# Reviewing a nanobody against RNA polymerase subunit H

One tyrosine, on a strand of DNA-directed RNA polymerase subunit H, lies at the centre of this site, and much of the starting nanobody's CDR3 gathers around it.

Target sequence: MRWKWLPYHEKLSMAQAKRELKALNIDIEELPLIKISDAVLIDMEERGVRIKVGDIIKISRNSKVAGEGYEYYRRVVL

Starting nanobody: QVQLQESGGGLVQAGGSLRLSCAAAGRTSNLKTMGWFRQAPGKEREFVGTMNLNGGTTYYADSVKGRFIISRDNAKNTVYLQMNSLKPEDTAVYYCAATLFGSVEIEAFAYWGQGTQVTVSS

Predicted complex (target, then binder):
């Protein structure tokens, strides 16, 4: 990855995740995966965000970067 | 579900060229980006280049810019990587990848081929 900044990671409620993915015509089963042991998720739990298998994580860049493609979603797996 | 199959790898002398192909099958209509990553022995998989499938805009890693060209066929289900002026440091397993998102971050790519070996001899 060429970006120096770690992107912002946010756990979505399942209701919000389903709404956003439906608007994009994407099934939850099609998402790229993230292991629950991933260092980013461990850091989120240290900050008080409970994470479990099946959760949907939204990834975005918190910057002035314009244009499509700076948001994506990952599904938590073992 | 999308299946990706690379072809075209092999052994080539420094300064030579190869063209890799990646055929996509399955539910391909919602793919937004297809591209190429590579992994040399002992290194992490790295970005090579991508093509946005809506409009054909391409992006390349600095290390390959001007030498590698991504293109696609009329059906838009196959992308190619034309690799010119090859160097020994281009030796790697090359992977085709596809994503439903516009991001070029490796973590956004849900679909991967099995990889094809490219070996550049000095």
């Amino acid at each position: 990855m060429r970006w120096k900044w770690l992107p912002y990671h946010e756990k979505l409620s399942m209701a919000q995740a389903k709404r956003e993915l439906k608007a994009l015509n994407i099934d939850i089963e099609e998402l790229p995966l993230i292991k629950i042991s991933d260092a980013v998720l461990i850091d989120m739990e240290e900050r008080g965000v409970r994470i479990k298998v099946g959760d949907i994580i939204k990834i975005s860049r918190n910057s002035k970067v314009a244009g499509e493609g700076y948001e994506y979603y990952r599904r938590v797996v073992l | 579900q999308v299946q990706l199959q690379e072809s075209g790898g092999g052994l080539v002398q420094a300064g030579g060229s190869l063209r890799l192909s990646c055929a996509a099958a399955g539910r391909t209509s919602n793919l937004k980006t297809m591209g190429w990553f590579r992994q040399a022995p002992g290194k992490e998989r790295e970005f090579v280049g991508t093509m946005n499938l809506n409009g054909g805009t391409t992006y390349y890693a600095d290390s390959v810019k001007g030498r590698f060209i991504i293109s696609r066929d009329n059906a838009k289900n196959t992308v190619y990587l034309q690799m010119n002026s090859l160097k020994p440091e281009d030796t790697a397993v090359y992977y085709c990848a596809a994503t439903l998102f516009g991001s070029v971050e490796i973590e956004a790519f849900a679909y991967w081929g099995q990889g094809t070996q490219v070996t550049v001899s000095s």

That tyrosine is target Y72, with both chains numbered sequentially rather than by an antibody scheme. CDR3 also covers the target's nonpolar I26, L31 and P32, while CDR1 reaches its acidic D27 and E30. All structures and outcomes here are computed predictions, with no experiment behind them.

## 1. L100M + F101N + A108P + Y111D

In CDR3, L100 rests on target I26 and E30, and F101 on target I26, L31, P32, Y72 and Y73. A108 meets target Y72, and Y111 grazes target E30. When these mutations are introduced, the predicted complex is far weaker. No reliable binding geometry emerges. Putting polar asparagine against a nonpolar patch is one plausible cause.

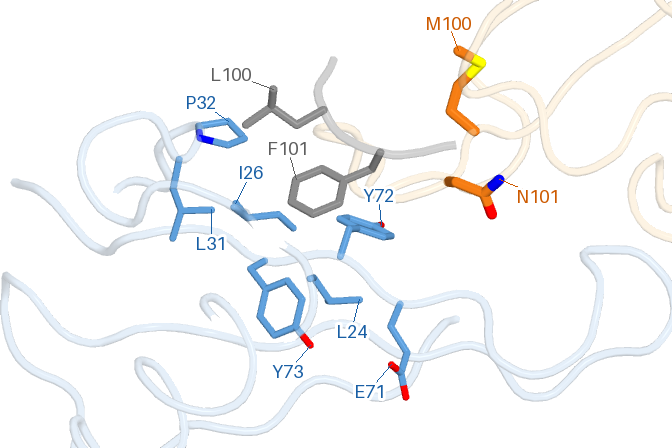
F101N + L100M, with old side chains gray, new ones orange, and target residues including I26, P32 and Y72 blue. These views use one predicted model apiece and draw its polar contacts as dashes; a bond that most other predictions lack is treated as absent in the text.

## 2. G102A + S103G

In CDR3, G102 grazes target G69, while S103 makes a backbone hydrogen bond to it and leans on target Y72. This mutant is predicted to bind about equally well and is not kept. The backbone bond moves to target Y70, and binder Y59 and V104 reach target V65, but F101 leaves target L31. Gains and losses may cancel.

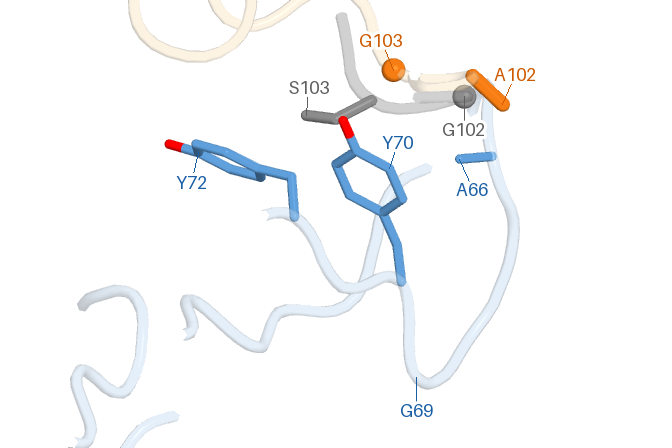
S103G + G102A beside target A66, G69, Y70 and Y72.

## 3. N30G

N30, in CDR1, only brushes target N25. The mutant is expected to bind about as well as the starting design, which stays. Glycine makes no lasting contact, and binder R27 loses its salt bridge to target D27, suggesting that this bridge is dispensable.

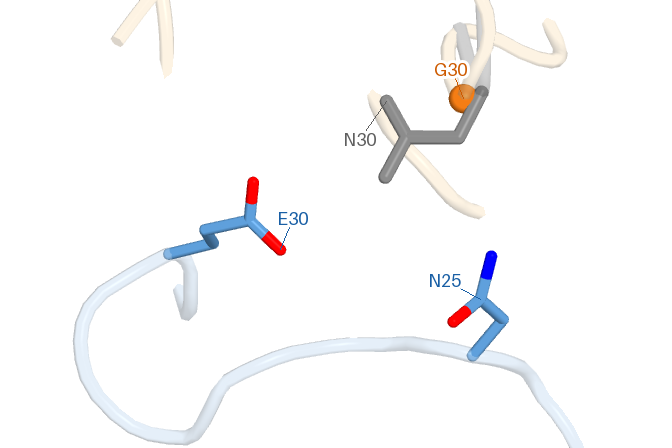
N30G beside target N25 and E30.

## 4. F101M

Binder F101 spans target I26, L31, P32, Y72 and Y73. F101M is predicted to be a worse binder. Methionine retains target P32 and both tyrosines but loses I26 and L31. Being hydrophobic seems insufficient here: a broad, rigid ring covers surface that a slender chain misses.

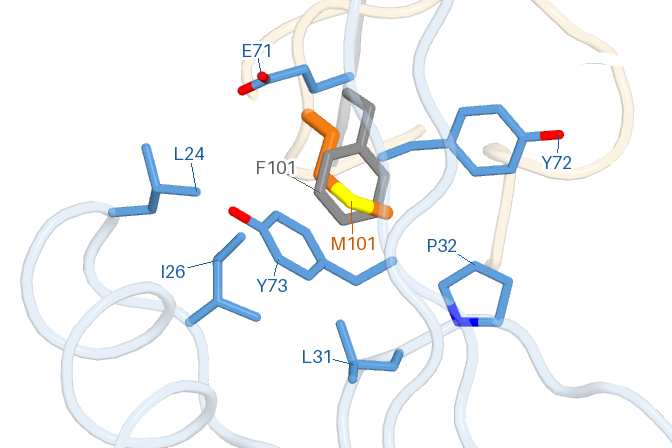
F101M among target I26, L31, P32, Y72 and Y73.

## 5. R27H + K32Y

In CDR1, R27 forms salt bridges with target D27 and E30 and a hydrogen bond to the target N25 backbone. K32 has no regular partner. With both mutations, predicted affinity falls sharply, and the complex cannot be modelled with confidence. Histidine, shorter and mostly neutral, likely suits the acidic patch poorly, though K32Y may contribute.

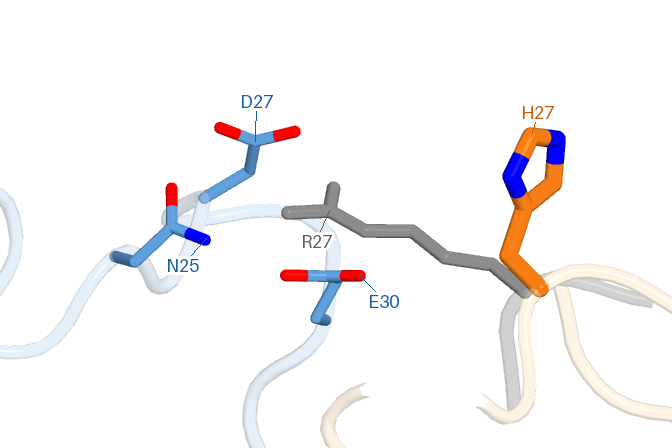
R27H, overlaid on the earlier pose, near target N25, D27 and E30.

## 6. R27L + E105R + E107Q + F109G

R27 pairs with target D27 and E30. In CDR3, E105 engages target R61 and Y72, E107 lies against target Y72 and R74, and F109 skims target P32. When all four change, the predicted complex is much weaker, with no dependable arrangement. Removing one charge pairing and setting arginine against target R61 could both hurt.

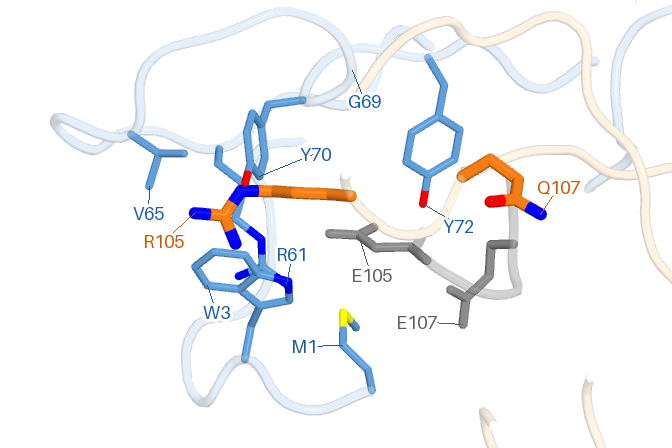
E105R + E107Q, overlaid on the earlier pose, near target R61, Y70 and Y72.

## 7. N30L + E105F

N30 brushes target N25, while E105 has a salt bridge to target R61 and a hydrogen bond to target Y72. This mutant is predicted to bind far worse. L30 settles against target N25, and F105 against target R61, Y70 and Y72, but both polar bonds vanish and binder S103 loses its Y72 contact. Added packing apparently cannot replace the carboxylate, although N30L is not tested alone.

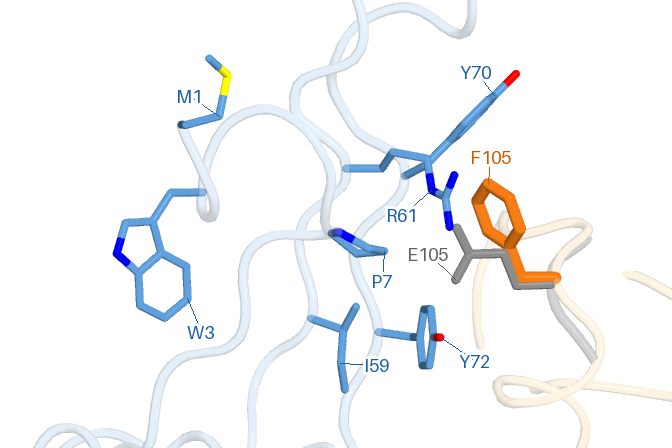
E105F beside target R61, Y70 and Y72.

## 8. R27K

R27 contacts target N25, D27 and E30. The lysine mutant is expected to bind about as well as the starting design, which remains the best design so far. Only the salt bridge to target E30 survives, so a positive charge reaching that glutamate may be enough.

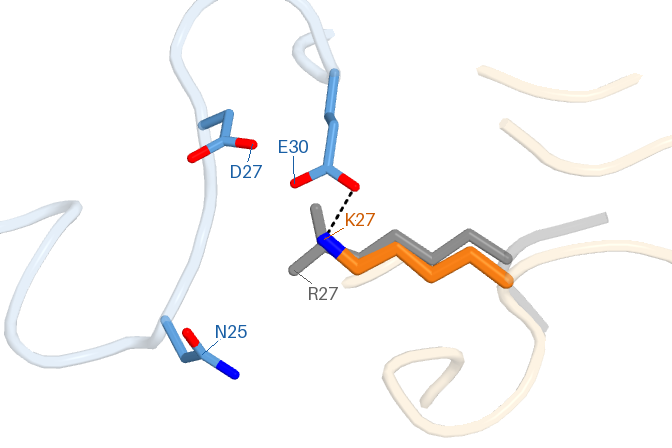
R27K beside target N25, D27 and E30.

## 9. V104L + E105D

In CDR3, V104 has no lasting target contact, and E105 bonds to target R61 and Y72. The pair is predicted to make a better binder and is carried forward. D105 keeps the salt bridge, hydrogen bond and packing, while L104 still lacks a steady partner. These contacts do not explain the gain. The shorter acid may be easier to hold in place, but neither mutation is isolated.

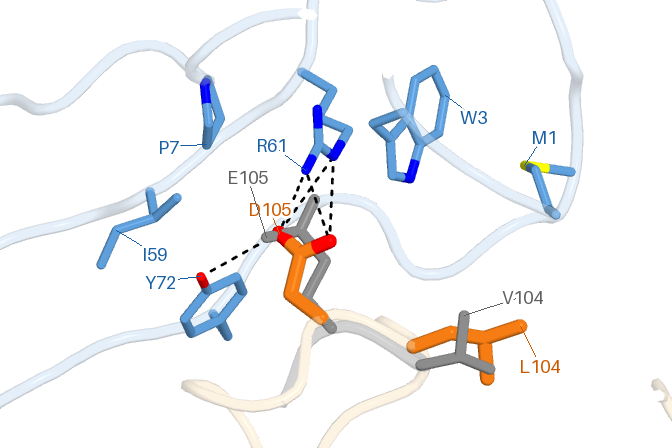
E105D + V104L with target residues including R61 and Y72.

## 10. R27S + N30T + Y59S + S103P

In the best design so far, R27 pairs with target D27 and E30, and N30 bonds to the target N25 backbone. Y59, in CDR2, hydrogen-bonds to target E68, and S103 leans on target Y72. With these mutations, predicted affinity drops steeply. The nanobody has no trustworthy placement, perhaps because polar contacts are lost while proline constrains CDR3.

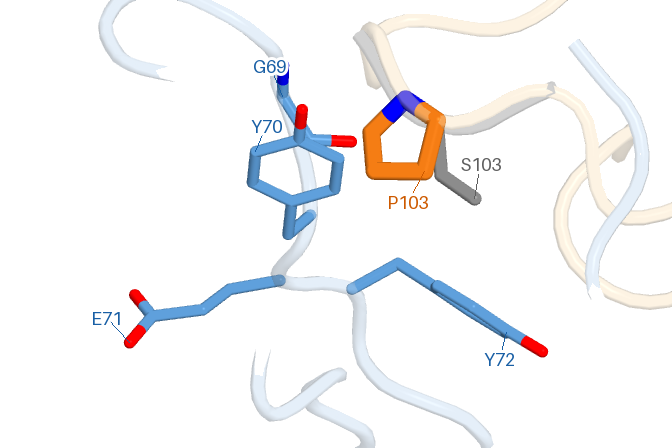
S103P, overlaid on the earlier pose, near target G69, Y70, E71 and Y72.

## 11. S103D + D105P

Both old residues touch target Y72, and D105 also pairs with target R61. When they are replaced, the predicted complex is far weaker and its geometry uncertain. Proline removes the carboxylate and restricts the backbone, and an acid two positions earlier does not appear to compensate.

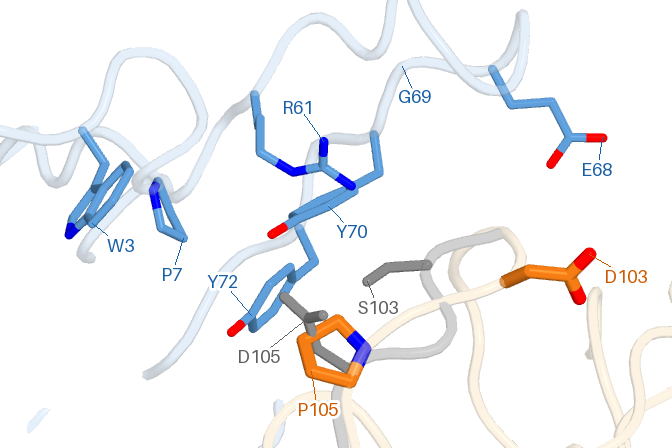
D105P + S103D near target R61, E68, Y70 and Y72.

## 12. Y59H + G102A + S103N + E107A

Y59 bonds to target E68, G102 grazes target G69, S103 meets target Y72, and E107 meets target Y72 and R74. This mutant is predicted to bind worse. H59 loses steady contact, A102 remains peripheral, N103 adds packing and a hydrogen bond to target Y70, and A107 keeps both partners. Losing the tyrosine's bond, or the negative charge near target R74, may outweigh the additions.

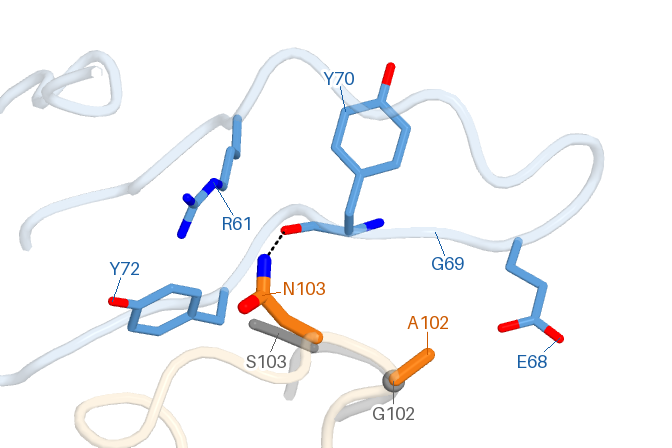
S103N + G102A near target E68, G69, Y70 and Y72.

## 13. S103A

S103 lies against target Y72. The alanine mutant is predicted to bind more tightly than the best design so far, and it is carried forward. A103 touches both target Y70 and Y72. Binder L104 and D105 now also meet Y70, with D105 adding a hydrogen bond. A methyl group plausibly suits these aromatic neighbours better than serine's polar side chain, letting the loop settle closer.

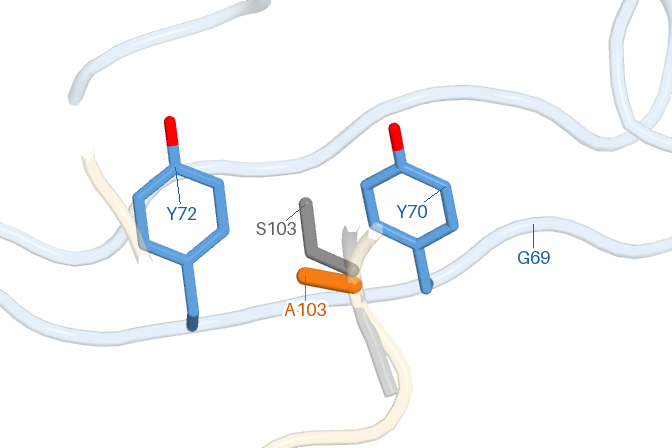
S103A beside target G69, Y70 and Y72.

## 14. T33S + T99S + G102F + I106A

G102 just reaches target Y70, while T33 in CDR1 and T99 and I106 in CDR3 make no lasting contact. This mutant is predicted to be a better binder, and all four mutations are kept. F102 covers target A66, E68 and Y70. Binder Y59 gains target V65 and A66, and L104 gains V65, although A103 leaves target Y72. The new ring is the likeliest contributor, since it buries surface that glycine cannot, but the other mutations may help shape the loops.

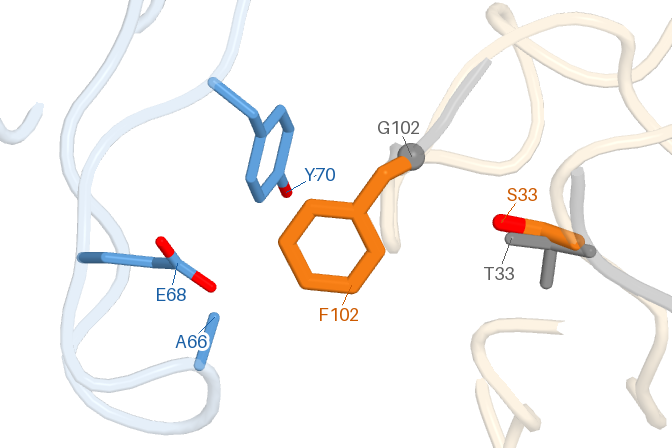
G102F + T33S with target A66, E68 and Y70.

## 15. Y59M

Y59 now rests on target V65 and A66. With methionine there, predicted affinity decreases, so tyrosine stays. M59 has no steady partner, and binder F102 loses its packing against target A66, E68 and Y70, although A103 regains target Y72. The tyrosine may therefore both contact the target and help position F102.

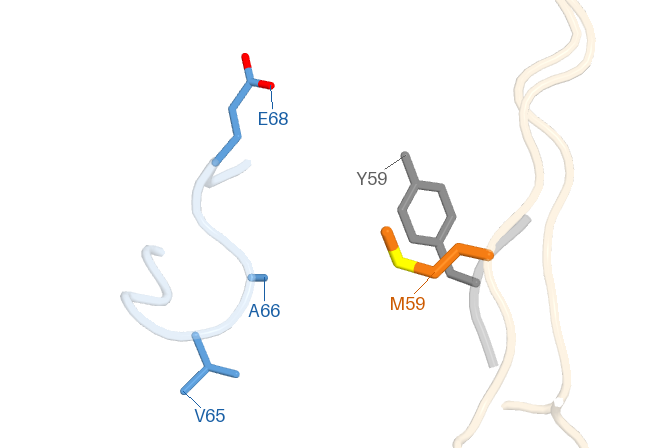
Y59M beside target V65, A66 and E68.

## 16. Y59S + E107Y + A108D + Y111W

Y59 meets target V65 and A66, E107 meets target Y72 and R74, A108 sits against target Y72, and Y111 grazes target E30. When these mutations are introduced, the predicted complex is far weaker, with no credible placement. Losing the ring at 59, crowding position 107 or burying a charge at 108 could each be responsible.

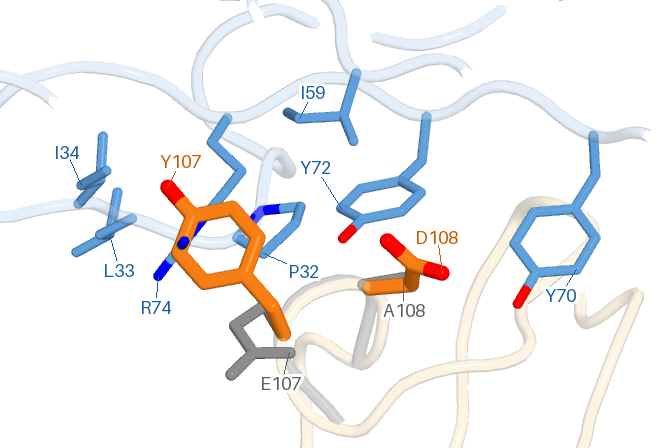
E107Y + A108D, overlaid on the earlier pose, near target P32, Y72 and R74.

## What this target wants

The best design overall comes from mutant 14 and carries T33S + T99S + G102F + S103A + V104L + E105D + I106A. It is predicted to bind far better than the start, with a confidently modelled interface.

Final nanobody: QVQLQESGGGLVQAGGSLRLSCAAAGRTSNLKSMGWFRQAPGKEREFVGTMNLNGGTTYYADSVKGRFIISRDNAKNTVYLQMNSLKPEDTAVYYCAASLFFALDAEAFAYWGQGTQVTVSS

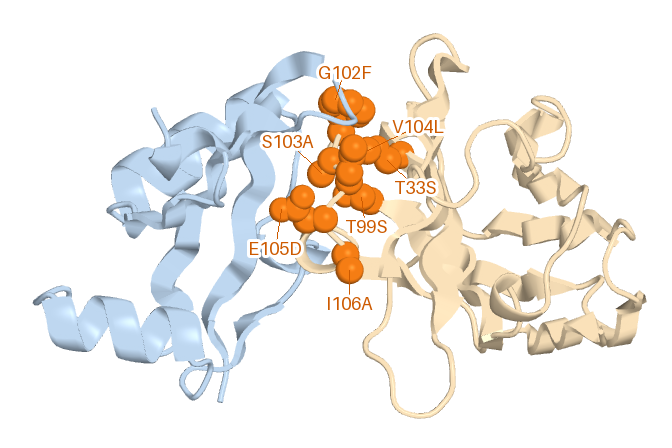
The final complex, with the target pale blue, the binder pale orange and side chains that differ from the start as orange spheres.

The predictions favor an interface carried by CDR3. Binder position 101 does best with phenylalanine across target I26, L31, P32, Y72 and Y73, and position 105 with an acid bonding to target R61 and Y72. They favor a small nonpolar residue at 103 against target Y70, and the combination of Y59, F102 and L104 over the target stretch from V65 to Y70. At binder position 27, either arginine or lysine can pair with target E30. Binder L100, E107, A108 and A110 complete the packing, though none is tested alone.

The predictions disfavor trading the rings at 59 or 101 for methionine. On less direct evidence from combined mutations, they also disfavor removing the charge at 27 or 105, or putting proline at 103, 105 or 108.